User: The target is a winged helix-turn-helix transcriptional regulator from Haloarculaceae.

Target sequence: MSTESSCSASEGDELQELPPSAKLVAKTLEYEGKLTQSQLSESTLLPIRTVRSALRTLEENDIVIARLSTMDARQQVYSLNIESN

Starting binder: MLAEFKELLKKFKNGKVDLREFLGEALYYMDKLEEEYRKRGLKDAARKVRIVAEFYYILLVLYLRKKDKKYAEKAIKAVEYLIKEMEKVEEALQ

Predicted structure:
């Protein structure tokens, strides 16, 4: 007796909004495409620690993806996740 | 987190922190303060922080795009307003 009543998976998920700092990071990626953490910090005015936290939130929500550079595996480049947008 | 946010504002007014650093750090503290109030079960306080933070976010976007200091001035006033309101909330909990 499951299917018809599963319209509410968890309260608040569809009404939950990203923190404003995360929205600023996502909007910056929308305009700029692919950016490193340092580039995001420069573009948004946010401290690097805030950028890292925002990116973590965005990744957890499948809004952003991280790619490792093929030339430098320590450097990550972030962009919007096409499927989750 | 309110105490650290108040310290940021004090440093900015004393010239120890420039405008760009202040604007970015303030948004960080708003995000953390909202998170703190939600963890404490203070939903009304968290909602008020979020409403101000959303307004502040719009001011930042406008400031970055228009480079007009009036948006930064409004952002500073939003920070002052939020700190004052959250001081009232914390005092009422004592």
């Amino acid at each position: 007796m499951s299917t018809e009543s599963s319209c509410s998976a968890s309260e608040g998920d569809e009404l939950q909004e990203l923190p404003p700092s995360a929205k600023l990071v996502a909007k910056t990626l929308e305009y700029e495409g692919k950016l490193t953490q340092s580039q995001l910090s420069e573009s948004t005015l946010l401290p690097i620690r805030t950028v890292r936290s925002a990116l973590r939130t965005l990744e957890e929500n499948d809004i952003v993806i991280a790619r490792l550079s093929t030339m430098d595996a320590r450097q990550q480049v972030y962009s919007l996740n096409i499927e989750s947008n | 987190m309110l105490a650290e946010f108040k310290e940021l504002l004090k440093k900015f007014k004393n010239g120890k922190v420039d405008l760009r650093e202040f604007l970015g750090e303030a948004l960080y503290y708003m995000d953390k303060l909202e998170e703190e109030y939600r963890k404490r079960g203070l939903k009304d306080a968290a909602r008020k922080v979020r409403i101000v933070a959303e307004f502040y976010y719009i001011l930042l976007v406008l400031y970055l795009r228009k480079k007009d200091k009036k948006y930064a001035e409004k952002a500073i006033k939003a920070v002052e307003y939020l700190i004052k309101e959250m001081e009232k909330v914390e005092e009422a909990l004592q």

Reply: All structures and effects on binding here are computed predictions, not measurements.

User: The binder's L60, in helix 3, only grazes the target's L24. Is L60M a gain or a loss?

Reply: A predicted gain, making this candidate the running best. M60 packs against the target's L24 and L45, probably because its longer, flexible side chain reaches both leucines. The binder's V61 also meets the target's K27, while its E25 loses the target's P47.

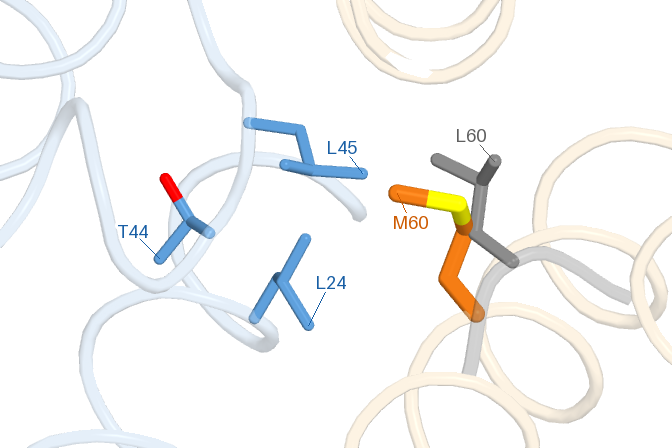
L60M beside target L24, T44 and L45, with the old side chain gray, the new one orange and target residues blue. Here and below, any dashes link polar atoms that lie close in one sampled model; the text follows the consensus of the predictions, so the two can differ.

User: E54, in binder helix 3, forms a salt bridge with the target's K23. Is E54Y worth synthesizing for tighter binding?

Reply: No, it is predicted to bind worse. Y54 only brushes the target's P20 and K23, apparently giving up the charge pair for little packing.

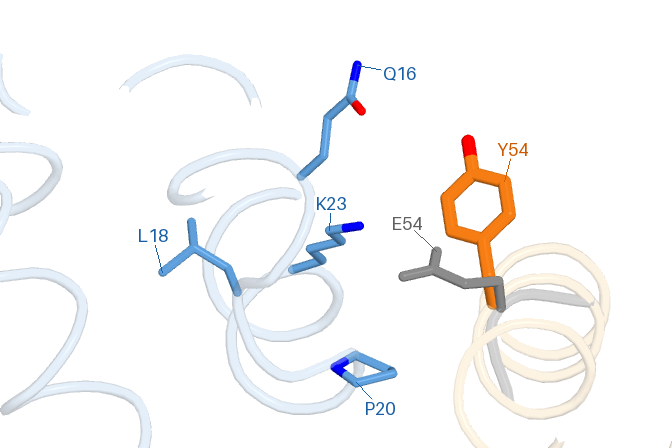
E54Y with target Q16, L18, P20 and K23.

User: Would Y57G hurt? That helix 3 tyrosine rests against the target's K23 and L24.

Reply: Yes, it is predicted to hurt badly. G57 makes no lasting target contact. Removing the side chain likely leaves a hollow, and glycine may also loosen the helix.

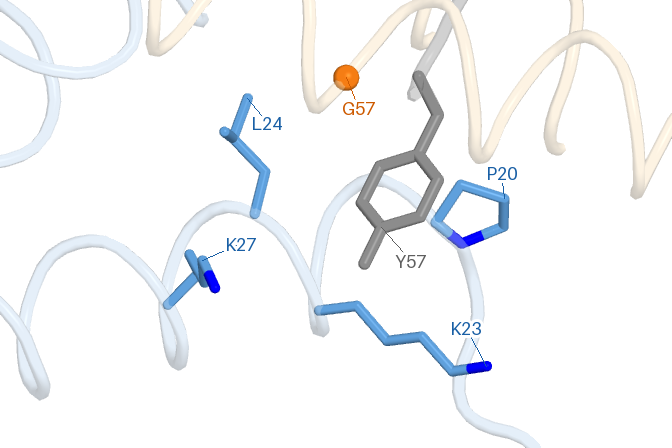
Y57G with target P20, K23, L24 and K27.

User: R50, in binder helix 3, hydrogen-bonds to the target backbone at Q16 and L18 and packs on P20, though near the positive K23. Does R50Q leave binding unchanged?

Reply: No, predicted binding goes down. Q50 hydrogen-bonds to the target's E17, and the binder's L64 picks up the target's L24, but the backbone bonds and proline packing disappear. These seem to outweigh any repulsion from the lysine.

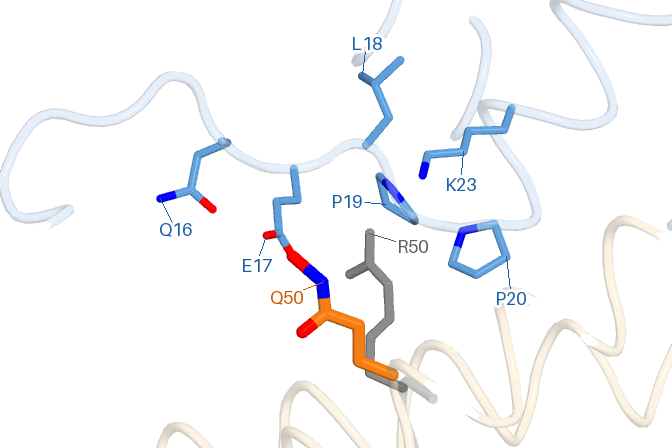
R50Q with target Q16, E17, L18, P20 and K23.

User: L27, in binder helix 2, nestles against the target's P20, S21 and L46. Is L27W a gain or a loss?

Reply: A large predicted loss. The candidate has no reliable placement on the target, so its contacts are unknown. Tryptophan is probably too bulky for a space that leucine fits.

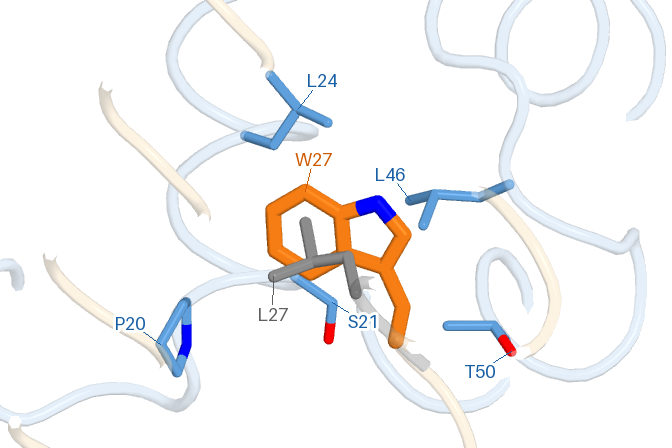
L27W with target P20, S21, L24 and L46.

User: Is L64F worth making? This helix 3 leucine lies against the target's T44 and L45.

Reply: No, predicted binding is far worse, and the binding arrangement becomes uncertain. The rigid ring may not fit where the target's helix gives way to a loop.

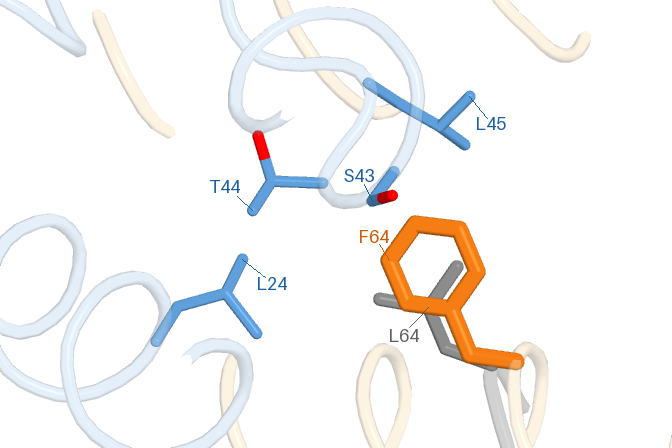
L64F with target L24, S43, T44 and L45.

User: A53, in binder helix 3, packs against the target's P20. Would A53G hurt?

Reply: No, it is predicted to help, and it joins L60M in the running best. G53 hardly touches the proline, while the binder's E54 adds packing on the target's K23. Losing the methyl group may let the helix settle better, though the contacts do not establish that.

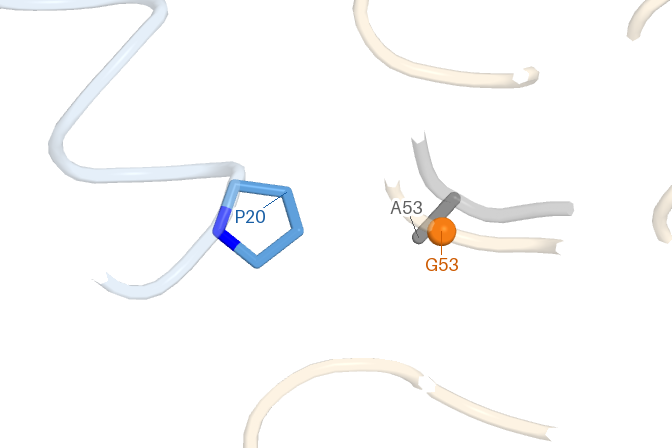
A53G with target P20.

User: On this new background, the binder's L27 still contacts the target's P20, S21 and L46. Does L27W leave binding unchanged?

Reply: No, predicted binding falls sharply, again without a trustworthy pose. Any room freed at binder position 53 seems insufficient for tryptophan here.

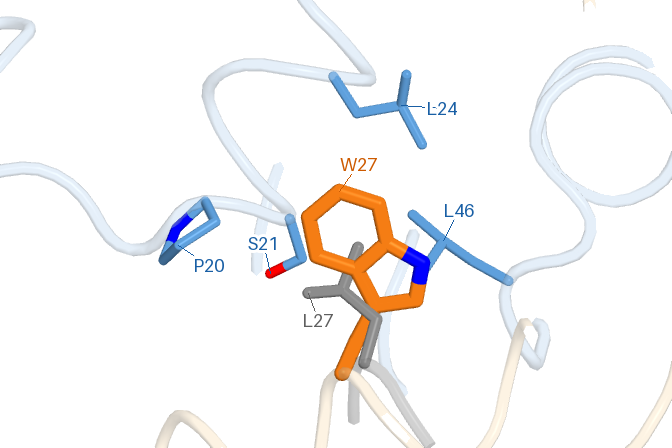
L27W on the glycine-53 background, with target P20, S21, L24 and L46.

User: G24, in binder helix 2, just skims the target's L45, L46 and P47. Is G24A a gain or a loss?

Reply: A large predicted loss, with no dependable docking. The helix likely passes so close to this target loop that even a methyl group is too much.

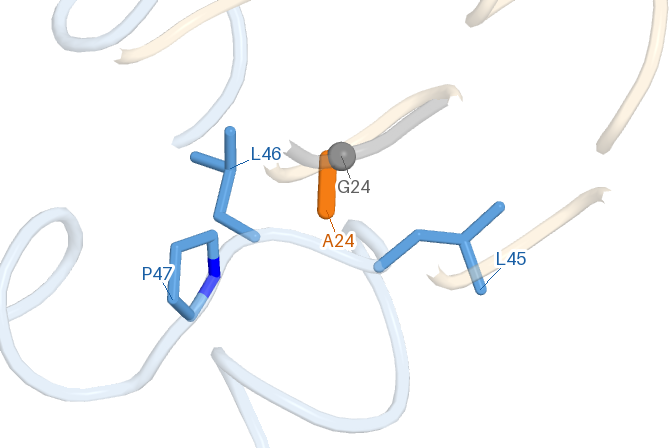
G24A laid onto the earlier design's pose, with target L45, L46 and P47.

User: The binder's R50 now bonds to the target backbone at E17 and L18, still packing on P20 near K23. Is R50H worth synthesizing?

Reply: No, it is expected to bind worse. H50 merely packs against the target's E17. Like glutamine, histidine probably lacks the reach and hydrogen-bond donors that let arginine hold the loop's backbone.

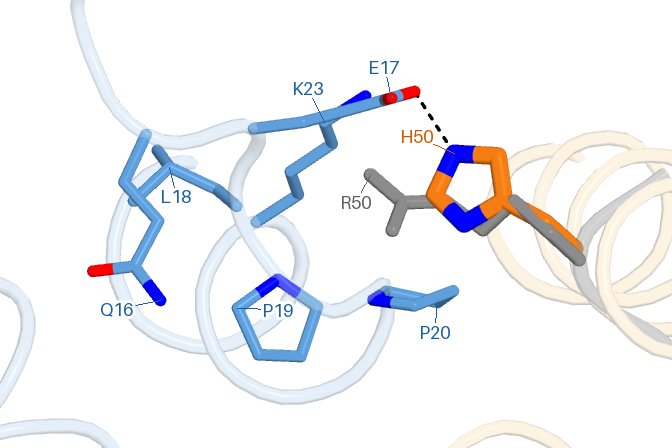
R50H with target E17, L18, P20 and K23.

User: Would L23R hurt? This helix 2 leucine sits against the target's L45.

Reply: Yes, severely, according to the prediction, which finds no convincing pose. Putting a charge against that greasy leucine is the likely cost.

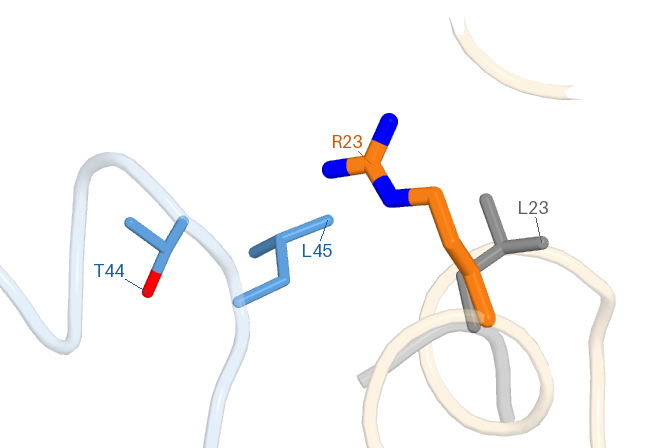
L23R with target T44 and L45.

User: Y28, in binder helix 2, leans on the target's R49. Does Y28S leave binding unchanged?

Reply: No, predicted binding goes up, and Y28S is carried into the running best. S28 packs against the target's P47 and T50 and hydrogen-bonds to T50. A small hydroxyl side chain seems to suit this spot better than a large ring.

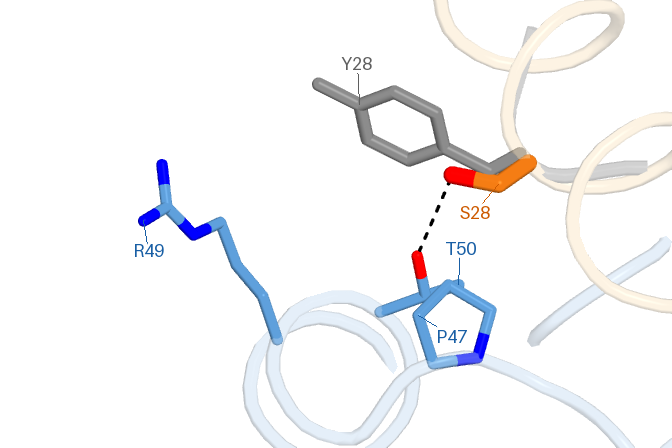
Y28S with target P47, R49 and T50.

User: The binder's E54 now both packs and forms a salt bridge with the target's K23. Is E54Y a gain or a loss here?

Reply: Neither: a predicted wash, so E54 stays. Y54 packs on the target's P20 and K23 and hydrogen-bonds to its backbone at Q16 and L18. The binder's R50 no longer sits near that lysine, and its D31 loses a bond to the target's S21 backbone. The tyrosine's new contacts plausibly offset the missing salt bridge, as they do not on the earlier background.

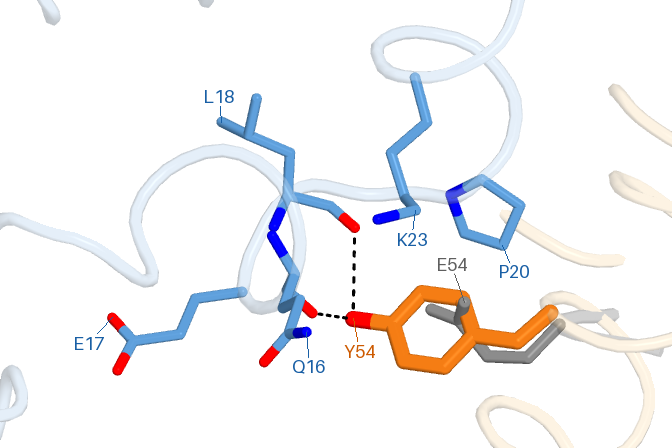
E54Y on the updated background, with target Q16, L18, P20 and K23.

User: The binder's Y57 still covers the target's K23 and L24. Is Y57V worth making?

Reply: Probably not; predicted binding is about the same, and Y57 stays. V57 packs on the target's P20 and L24, suggesting that nonpolar contact matters here more than an aromatic ring.

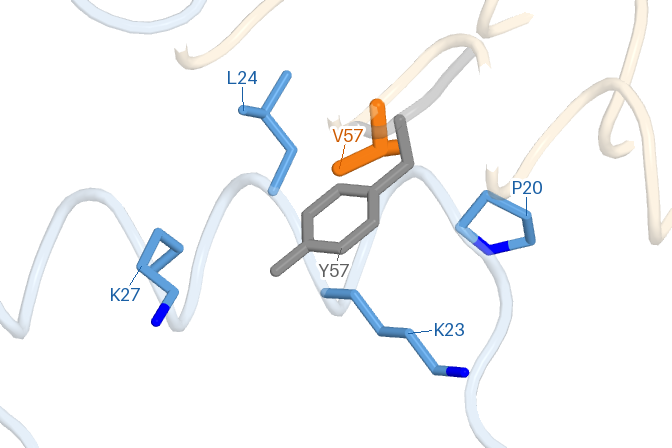
Y57V with target P20, K23, L24 and K27.

User: Would Y63F hurt? This helix 3 tyrosine has only glancing contact with the target's L45.

Reply: No real effect is predicted, so the running best stands. F63 is just as marginal a neighbor, and the hydroxyl appears to contribute little.

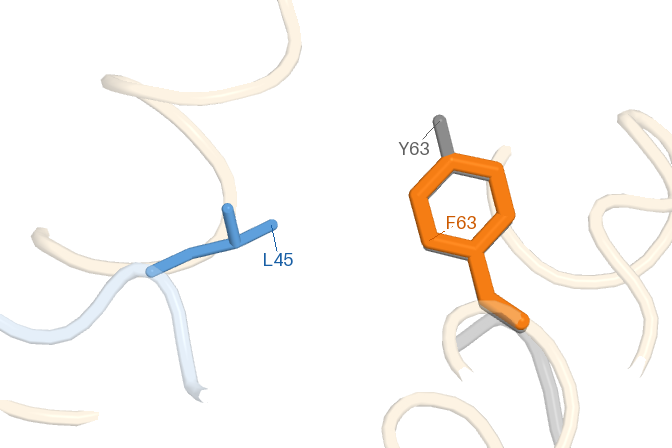
Y63F with target L45.

User: Does Y57P, replacing the binder tyrosine against the target's K23 and L24, leave binding unchanged?

Reply: No, predicted binding drops steeply. P57 touches the target's P20 and L24, as valine does, and the binder's V61 gains the target's Y31. However, the binder's R50 loses its backbone bonds to the target's E17 and L18 and its packing on P20. Proline probably distorts helix 3 and displaces that arginine.

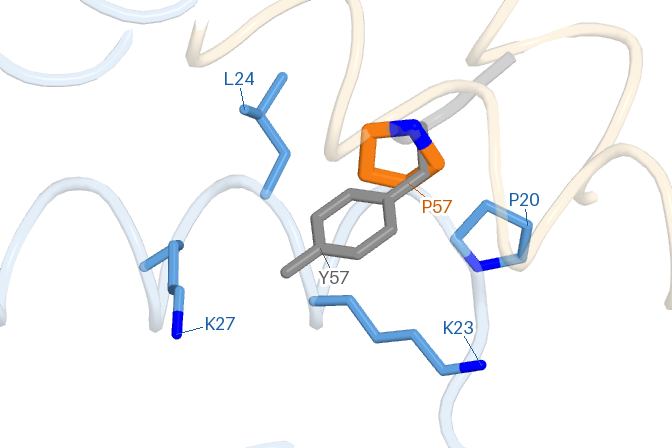
Y57P with target P20, K23, L24 and K27.

User: Which design comes out best, and what does this target want?

Reply: The best is Y28S/A53G/L60M, with a confidently modelled interface and far better predicted binding than the start.

Final sequence: MLAEFKELLKKFKNGKVDLREFLGEALSYMDKLEEEYRKRGLKDAARKVRIVGEFYYILMVLYLRKKDKKYAEKAIKAVEYLIKEMEKVEEALQ

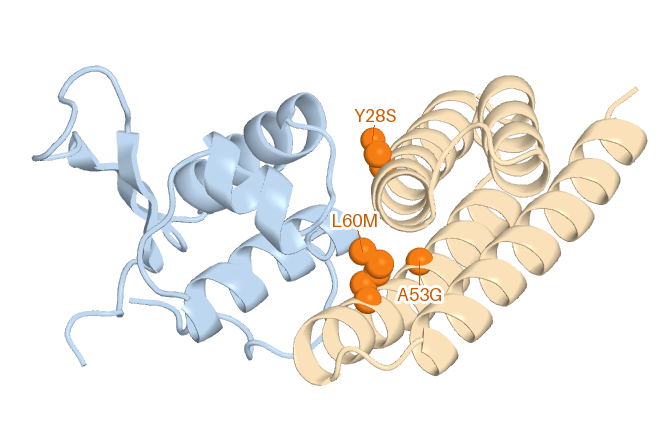
The final complex, target pale blue and binder pale orange, with side chains that differ from the start as orange spheres.

The predictions favor moderately sized nonpolar side chains over the target's P20, L24, L45 and L46: leucine at binder positions 23, 27 and 64, methionine at 60, and tyrosine or valine at 57. They favor small residues nearby, with glycine at binder positions 24 and 53, and serine at 28 bonding to the target's T50.

Among polar contacts, they favor the binder's R50 holding the target's E17 and L18 backbone, and its E54 pairing with the target's K23, although tyrosine matches that glutamate on the final background. The binder's D31 and R65 also hydrogen-bond to the target's S21 and Y31 respectively, but no substitution tests their importance.

In the binder, the predictions argue against large rings at 27 or 64, even alanine at 24, arginine at 23, glutamine or histidine at 50, and glycine or proline at 57.